User: The target is a MerR family DNA-binding transcriptional regulator from Bacillaceae.

Target sequence: MLGKGIFTIGELVQKSGVSIRTLRYYDSIDLLKPSDYTEGGHGLYSNEDLTILQNIKVITVSRFVAKRN

Starting minibinder: PDLPDLMSPKVRKEFDSLMKEMAKLVKKKGSLEGKIKVMALANAAMVELGEEYEENPEVPDEEILEILAEYREELKALQ

Co-folded model of the target and the binder:
Amino acid sequence: MLGKGIFTIGELVQKSGVSIRTLRYYDSIDLLKPSDYTEGGHGLYSNEDLTILQNIKVITVSRFVAKRN
Amino acid sequence: PDLPDLMSPKVRKEFDSLMKEMAKLVKKKGSLEGKIKVMALANAAMVELGEEYEENPEVPDEEILEILAEYREELKALQ
């Protein structure tokens, strides 16, 4: 149900606004890895992964706005 | 910006060590909220360091290491 890989890395970039380089780095250090793969071997990310990325982007913006004020 | 390429080997070693510790903690969290908190800290560290190097490409290692030490303290609070 939830947690199944449904987004390619490109779709995740588009929907989250997190760069492909950041996502590849997260994968390399096991911070955020694909949960599934296509038949062609391309990594797939879940709705949970997208939720995480959208929330951390908002939290990061809020954190640094607060620091400036 | 290509943050890992901006770092000296000394800074890169500490940065990677910190990020790997965050990854281990994310795996231990049993809730989405817990995972988000740790990953937000990891992302904040990356953003802050990226901004420091953008402002001054020759920022001394010691200034960056001090920032990383602050993030390491915050990570301890999330344990």
């Amino acid at each position: 149900m939830l947690g199944k890989g449904i987004f390619t890395i490109g779709e995740l970039v588009q929907k989250s606004g997190v760069s492909i380089r950041t996502l590849r780095y997260y994968d390399s250090i096991d911070l955020l890895k694909p949960s599934d793969y296509t038949e062609g071997g391309h990594g797939l990310y879940s709705n949970e992964d997208l939720t995480i990325l959208q929330n951390i982007k908002v939290i990061t913006v809020s954190r640094f706005v607060a620091k400036r004020n | 910006p290509d943050l890992p390429d901006l770092m000296s080997p000394k800074v890169r070693k500490e940065f990677d060590s910190l990020m790997k510790e965050m990854a281990k903690l994310v795996k231990k969290k049993g809730s989405l909220e817990g995972k988000i908190k740790v990953m937000a800290l990891a992302n904040a560290a990356m953003v802050e360091l990226g901004e420091e190097y953008e402002e001054n490409p020759e920022v001394p290692d010691e200034e960056i290491l001090e920032i990383l030490a602050e993030y390491r303290e915050e990570l301890k609070a999330l344990q």

Every structure and outcome here comes from a computer prediction, with nothing measured in a lab.

Binder D2, in a loop, forms a salt bridge with target R21. What does D to Y at position 2 do?

Advisor: Predicted binding is about the same, so the parent stays. Y2 lies against target R21 and Y25, perhaps making up for the lost salt bridge.

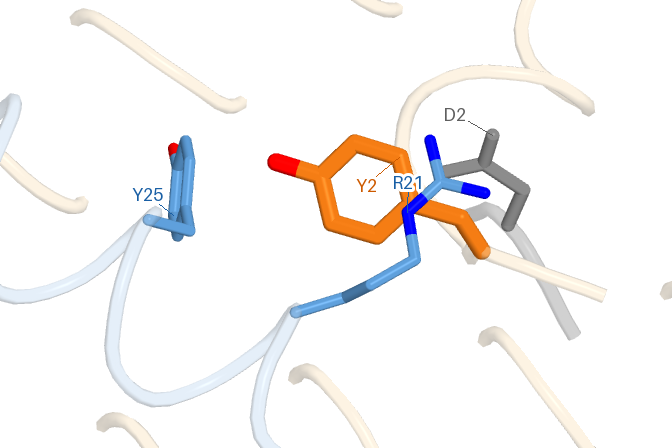
D to Y at position 2, with the old side chain gray, the new one orange, and target R21 and Y25 blue. Here and below, any dashes link polar atoms that lie close in one sampled model; a bond that most other predictions lack is treated as absent in the text.

User: In helix 1, binder A23 rests on target L31. What about A to G at position 23?

Advisor: Predicted binding is weaker. G23 only grazes target D30 and L31. Losing the methyl group probably costs both packing and helix stability.

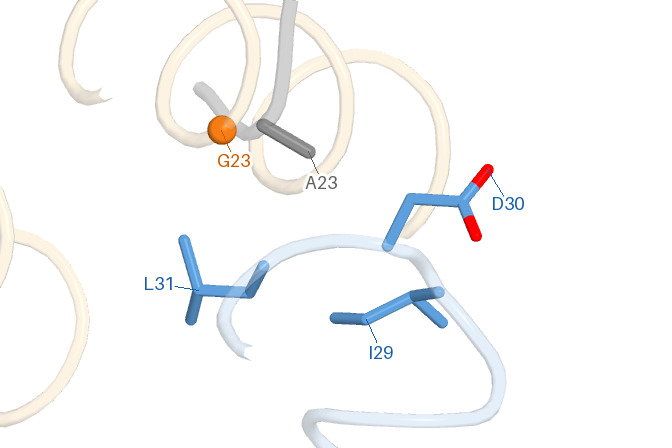
A to G at position 23, near target I29, D30 and L31.

User: Binder L18, in helix 1, has no consistent target contact. Does L to I at position 18 matter?

Advisor: Predicted binding hardly changes. I18 also stays clear of the target, which likely explains the tolerance.

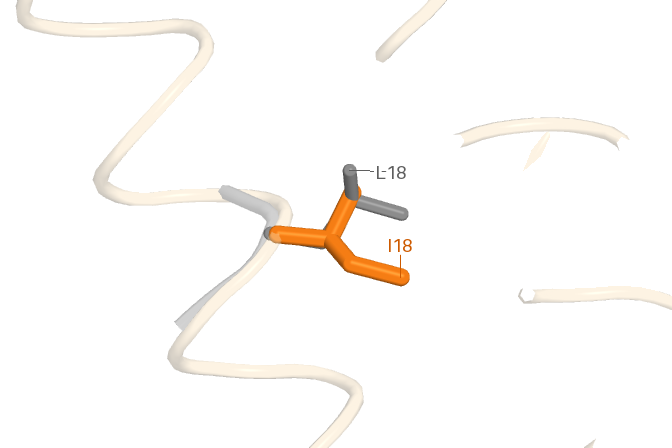
L to I at position 18, with no target residue close enough to draw.

User: Binder L32, in helix 2, touches target E48 and I52. How does L to V at position 32 fare?

Advisor: This mutant is level with the parent in predicted binding. V32 reaches only target E48, and several helix 1 contacts disappear. New contacts from binder K27 and K35 to target D30 and I52, respectively, may compensate.

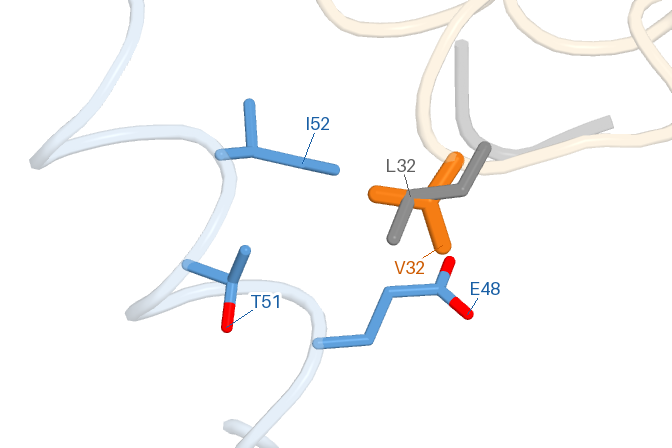
L to V at position 32, beside target E48, T51 and I52.

User: And K to S at position 20, where the helix 1 lysine leans on target I29?

Advisor: Predicted binding holds steady. S20 loses that contact, while binder K27 pairs with target D30, so the lysine at 20 seems dispensable.

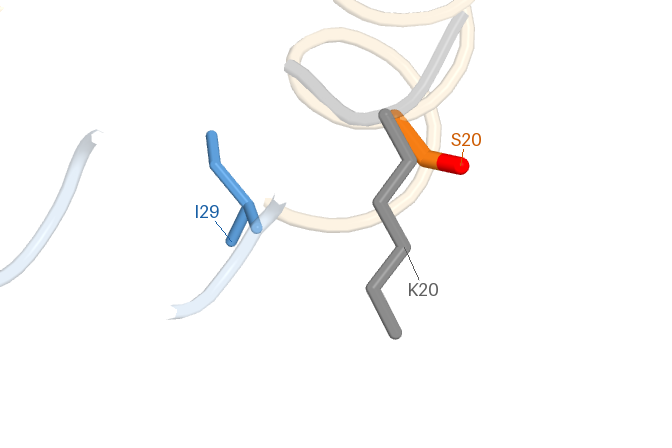
K to S at position 20, with target I29.

User: Back at the alanine against target L31, what does A to F at position 23 do?

Advisor: Predicted binding is far weaker. The binder cannot be placed reliably, so there are no contacts to interpret. With glycine also unfavorable, this spot probably suits a small side chain and lacks room for a ring.

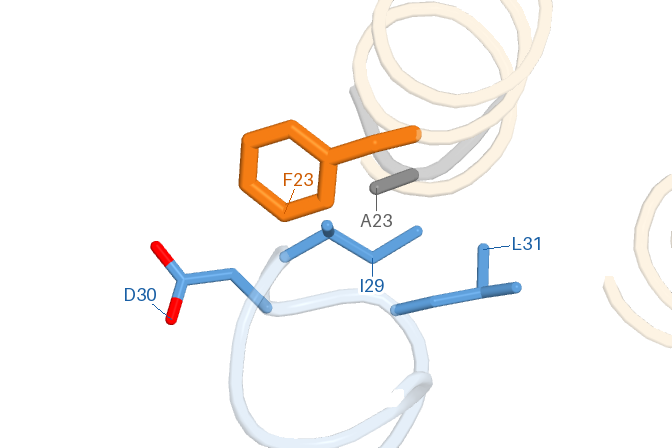
A to F at position 23, with target I29, D30 and L31.

User: Binder P4, in a loop, makes no lasting target contact. What about P to L at position 4?

Advisor: Predicted binding is stronger, and this mutant becomes the parent. L4 nestles against target R21 and Y25, binder D5 gains a salt bridge to that arginine, and binder D16 packs against that tyrosine. Leucine plausibly covers nonpolar surface that proline misses.

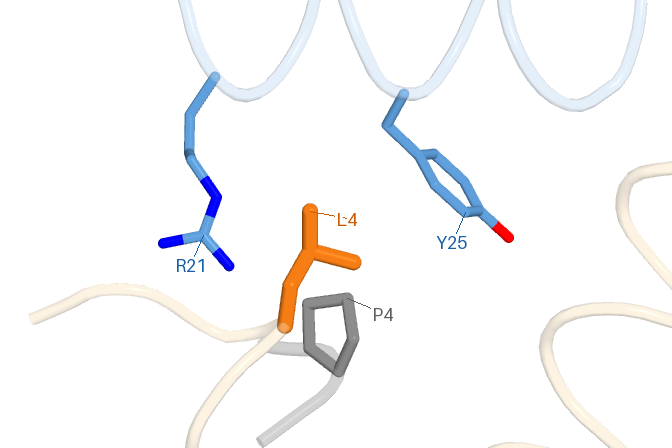
P to L at position 4, beside target R21 and Y25.

User: Binder M39, in helix 2, contacts target L31, L32 and I52. What follows from M to I at position 39?

Advisor: The replacement strengthens predicted binding and is carried forward. I39 keeps target L31 and I52 and trades target L32 for I56. A stiffer, branched side chain may fit this hydrophobic patch more snugly.

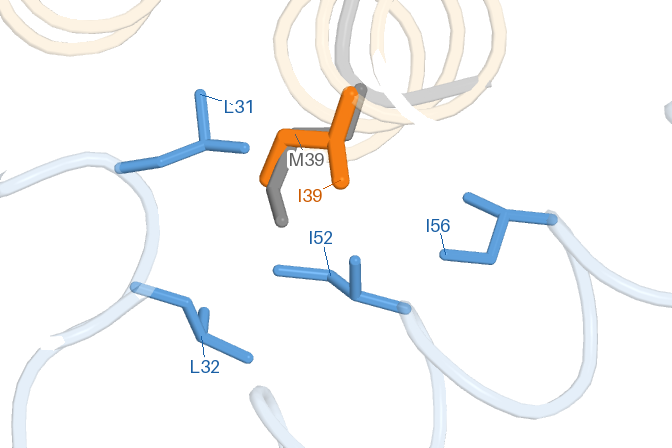
M to I at position 39, among target L31, L32, I52 and I56.

User: Binder A44, in helix 2, sits against target R63 and F64. How about A to S at position 44?

Advisor: Predicted binding is similar, so alanine stays. S44 keeps both contacts and adds a hydrogen bond to target T60, which may only repay the cost of taking its hydroxyl out of water.

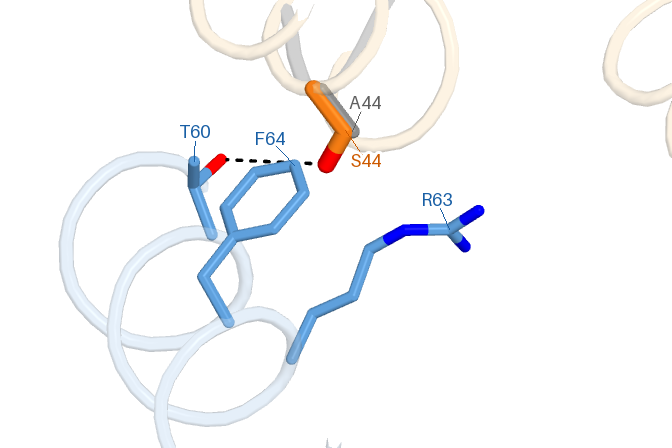
A to S at position 44, with target T60, R63 and F64.

User: In helix 3, binder E74 forms a salt bridge with target R63. What does E to Q at position 74 do?

Advisor: It weakens predicted binding. Q74 has no stable target partner, and binder A44 and E48 lose touch with target F64. Since glutamine is nearly the same size, the missing charge is the likely cause.

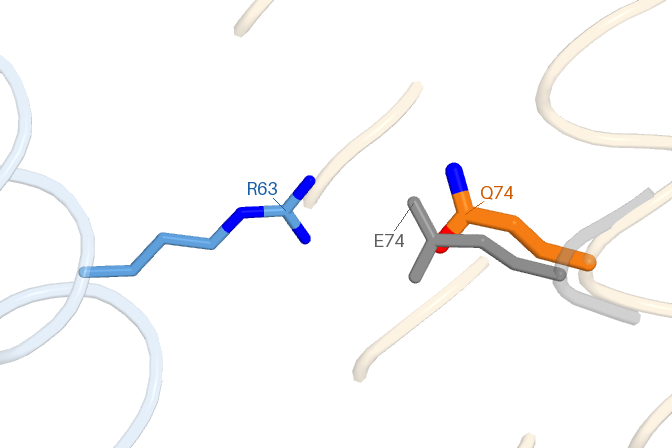
E to Q at position 74, with target R63.

User: Binder A40, in helix 2, touches target I56 and I59. What happens with A to E at position 40?

Advisor: Predicted binding becomes much weaker. E40 keeps those contacts and even forms a salt bridge with target R63, while binder Y71 loses that arginine. Crowding a charge against two isoleucines probably costs more than the bridge returns.

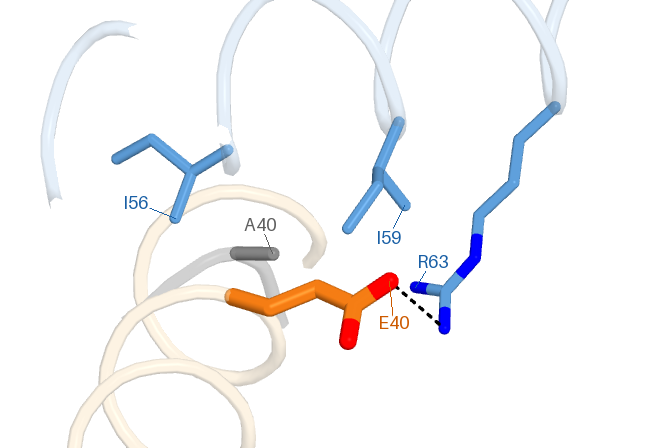
A to E at position 40, near target I56, I59 and R63.

User: What about L to Y at position 32, where leucine meets target E48 and I52?

Advisor: This mutant has weaker predicted binding. Y32 retains only target I52, and binder M46 loses target Y26. Given that valine is tolerated, the ring may be too bulky.

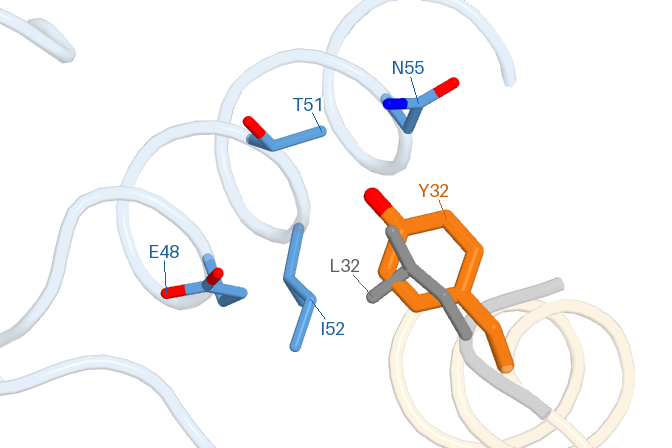
L to Y at position 32, with target E48, T51, I52 and N55.

User: Binder L4 lies against target R21 and Y25. How does L to W at position 4 compare?

Advisor: Predicted binding is essentially unchanged, and leucine stays. W4 touches the same pair, but the salt bridge from binder D5 is lost, as is the contact between binder A23 and target D30. Extra bulk appears to bring no net benefit.

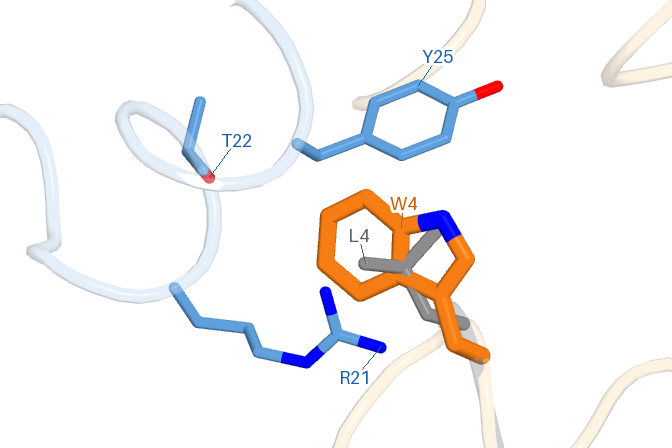
L to W at position 4, beside target R21, T22 and Y25.

User: And E to V at position 74, replacing the glutamate paired with target R63?

Advisor: Predicted binding is weaker than the parent's. V74 touches target F64 instead, and other contacts shift: new ones reach target R68, while binder V47 loses target T60 and F64. As with glutamine, losing the salt bridge probably matters most.

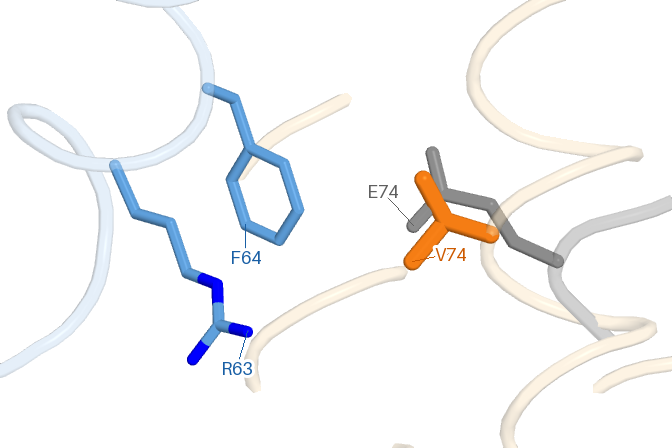
E to V at position 74, with target R63 and F64.

User: Binder N43, in helix 2, hydrogen-bonds to target Y26 and T60 and touches I56. What does N to V at position 43 do?

Advisor: Predicted binding weakens sharply. V43 touches target I56 and T60 but makes neither hydrogen bond, and binder D2, L32 and V47 each lose contact with a partner. Valine seemingly offers too little packing to replace the polar bonds.

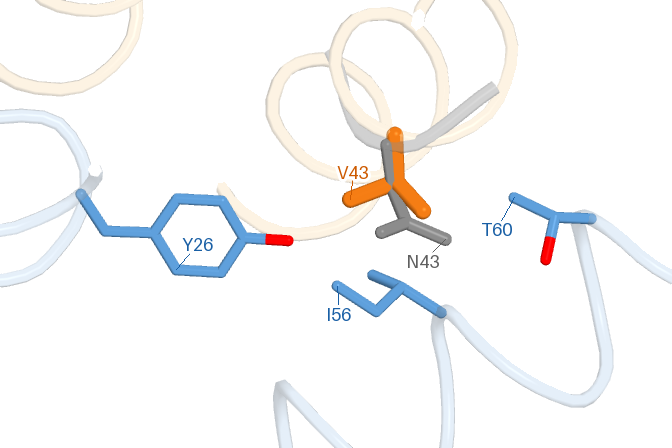
N to V at position 43, near target Y26, I56 and T60.

User: For that same asparagine, bonded to target Y26 and T60, what about N to Y at position 43?

Advisor: Predicted binding is stronger, making this mutant the parent. Y43 also gives up both hydrogen bonds, but reaches target V18 and K57 as well as I56 and T60. The long aromatic side chain probably fills space that valine cannot, outweighing the lost bonds.

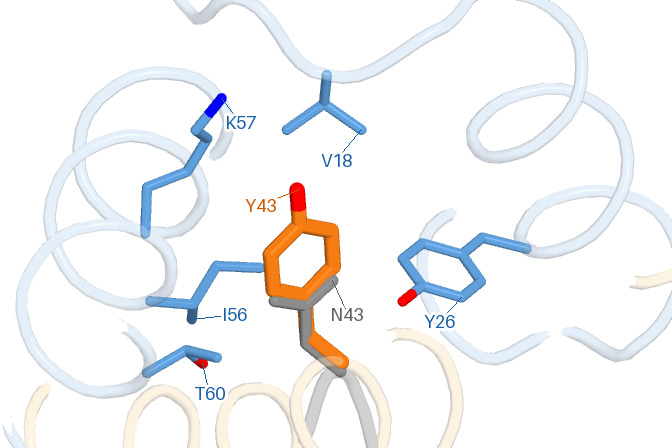
N to Y at position 43, among target V18, Y26, I56, K57 and T60.

User: With that tyrosine against target V18, I56, K57 and T60, what does Y to A at position 43 do?

Advisor: The result is weaker predicted binding, so tyrosine stays. A43 merely brushes target Y26, I56 and T60, supporting the idea that filling this space matters.

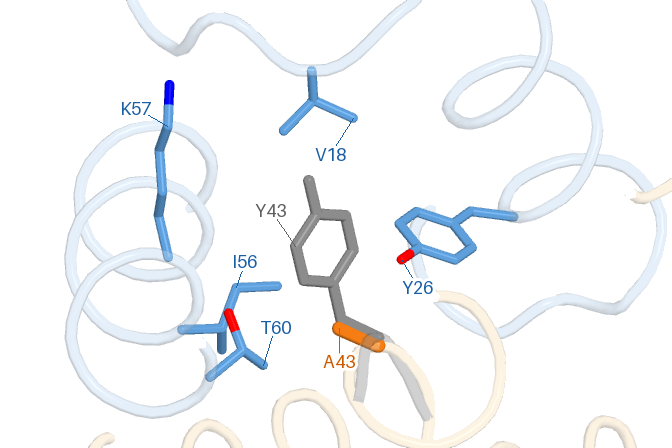
Y to A at position 43, with target V18, Y26, I56, K57 and T60.

User: Which design comes out best overall?

Advisor: The one combining P to L at position 4, M to I at position 39 and N to Y at position 43. Its predicted binding is far stronger than the starting design's, and its interface is modelled with confidence.

Final sequence: PDLLDLMSPKVRKEFDSLMKEMAKLVKKKGSLEGKIKVIALAYAAMVELGEEYEENPEVPDEEILEILAEYREELKALQ

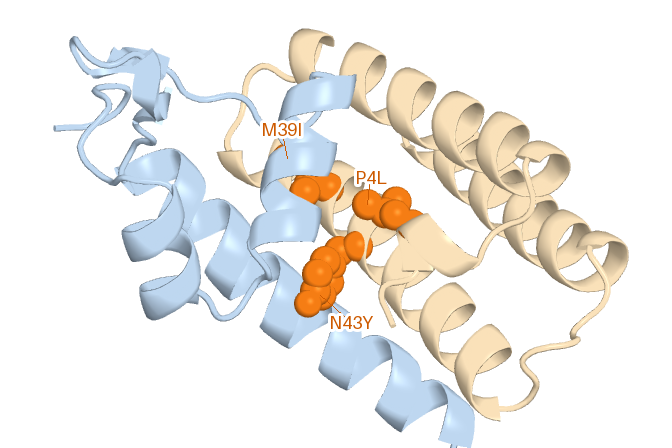
The final complex, with the target pale blue, the binder pale orange and the side chains that differ from the start as orange spheres.

User: What does this target want from a binder?

Advisor: The predictions favor a largely hydrophobic face on binder helix 2: a large aromatic at 43 reaching target V18 and K57, isoleucine at 39 against target L31, I52 and I56, alanine at 40, and a modest aliphatic side chain at 32. Around that core, they favor a hydrophobic residue such as leucine at binder position 4 over target R21 and Y25, alanine at 23 against target L31, and a negative charge at 74 for target R63.

They argue against glycine or a bulky ring at binder position 23, tyrosine at 32, glutamate at 40, small nonpolar residues at 43 and neutral replacements at 74. An added hydrogen bond or salt bridge does not by itself make predicted binding stronger.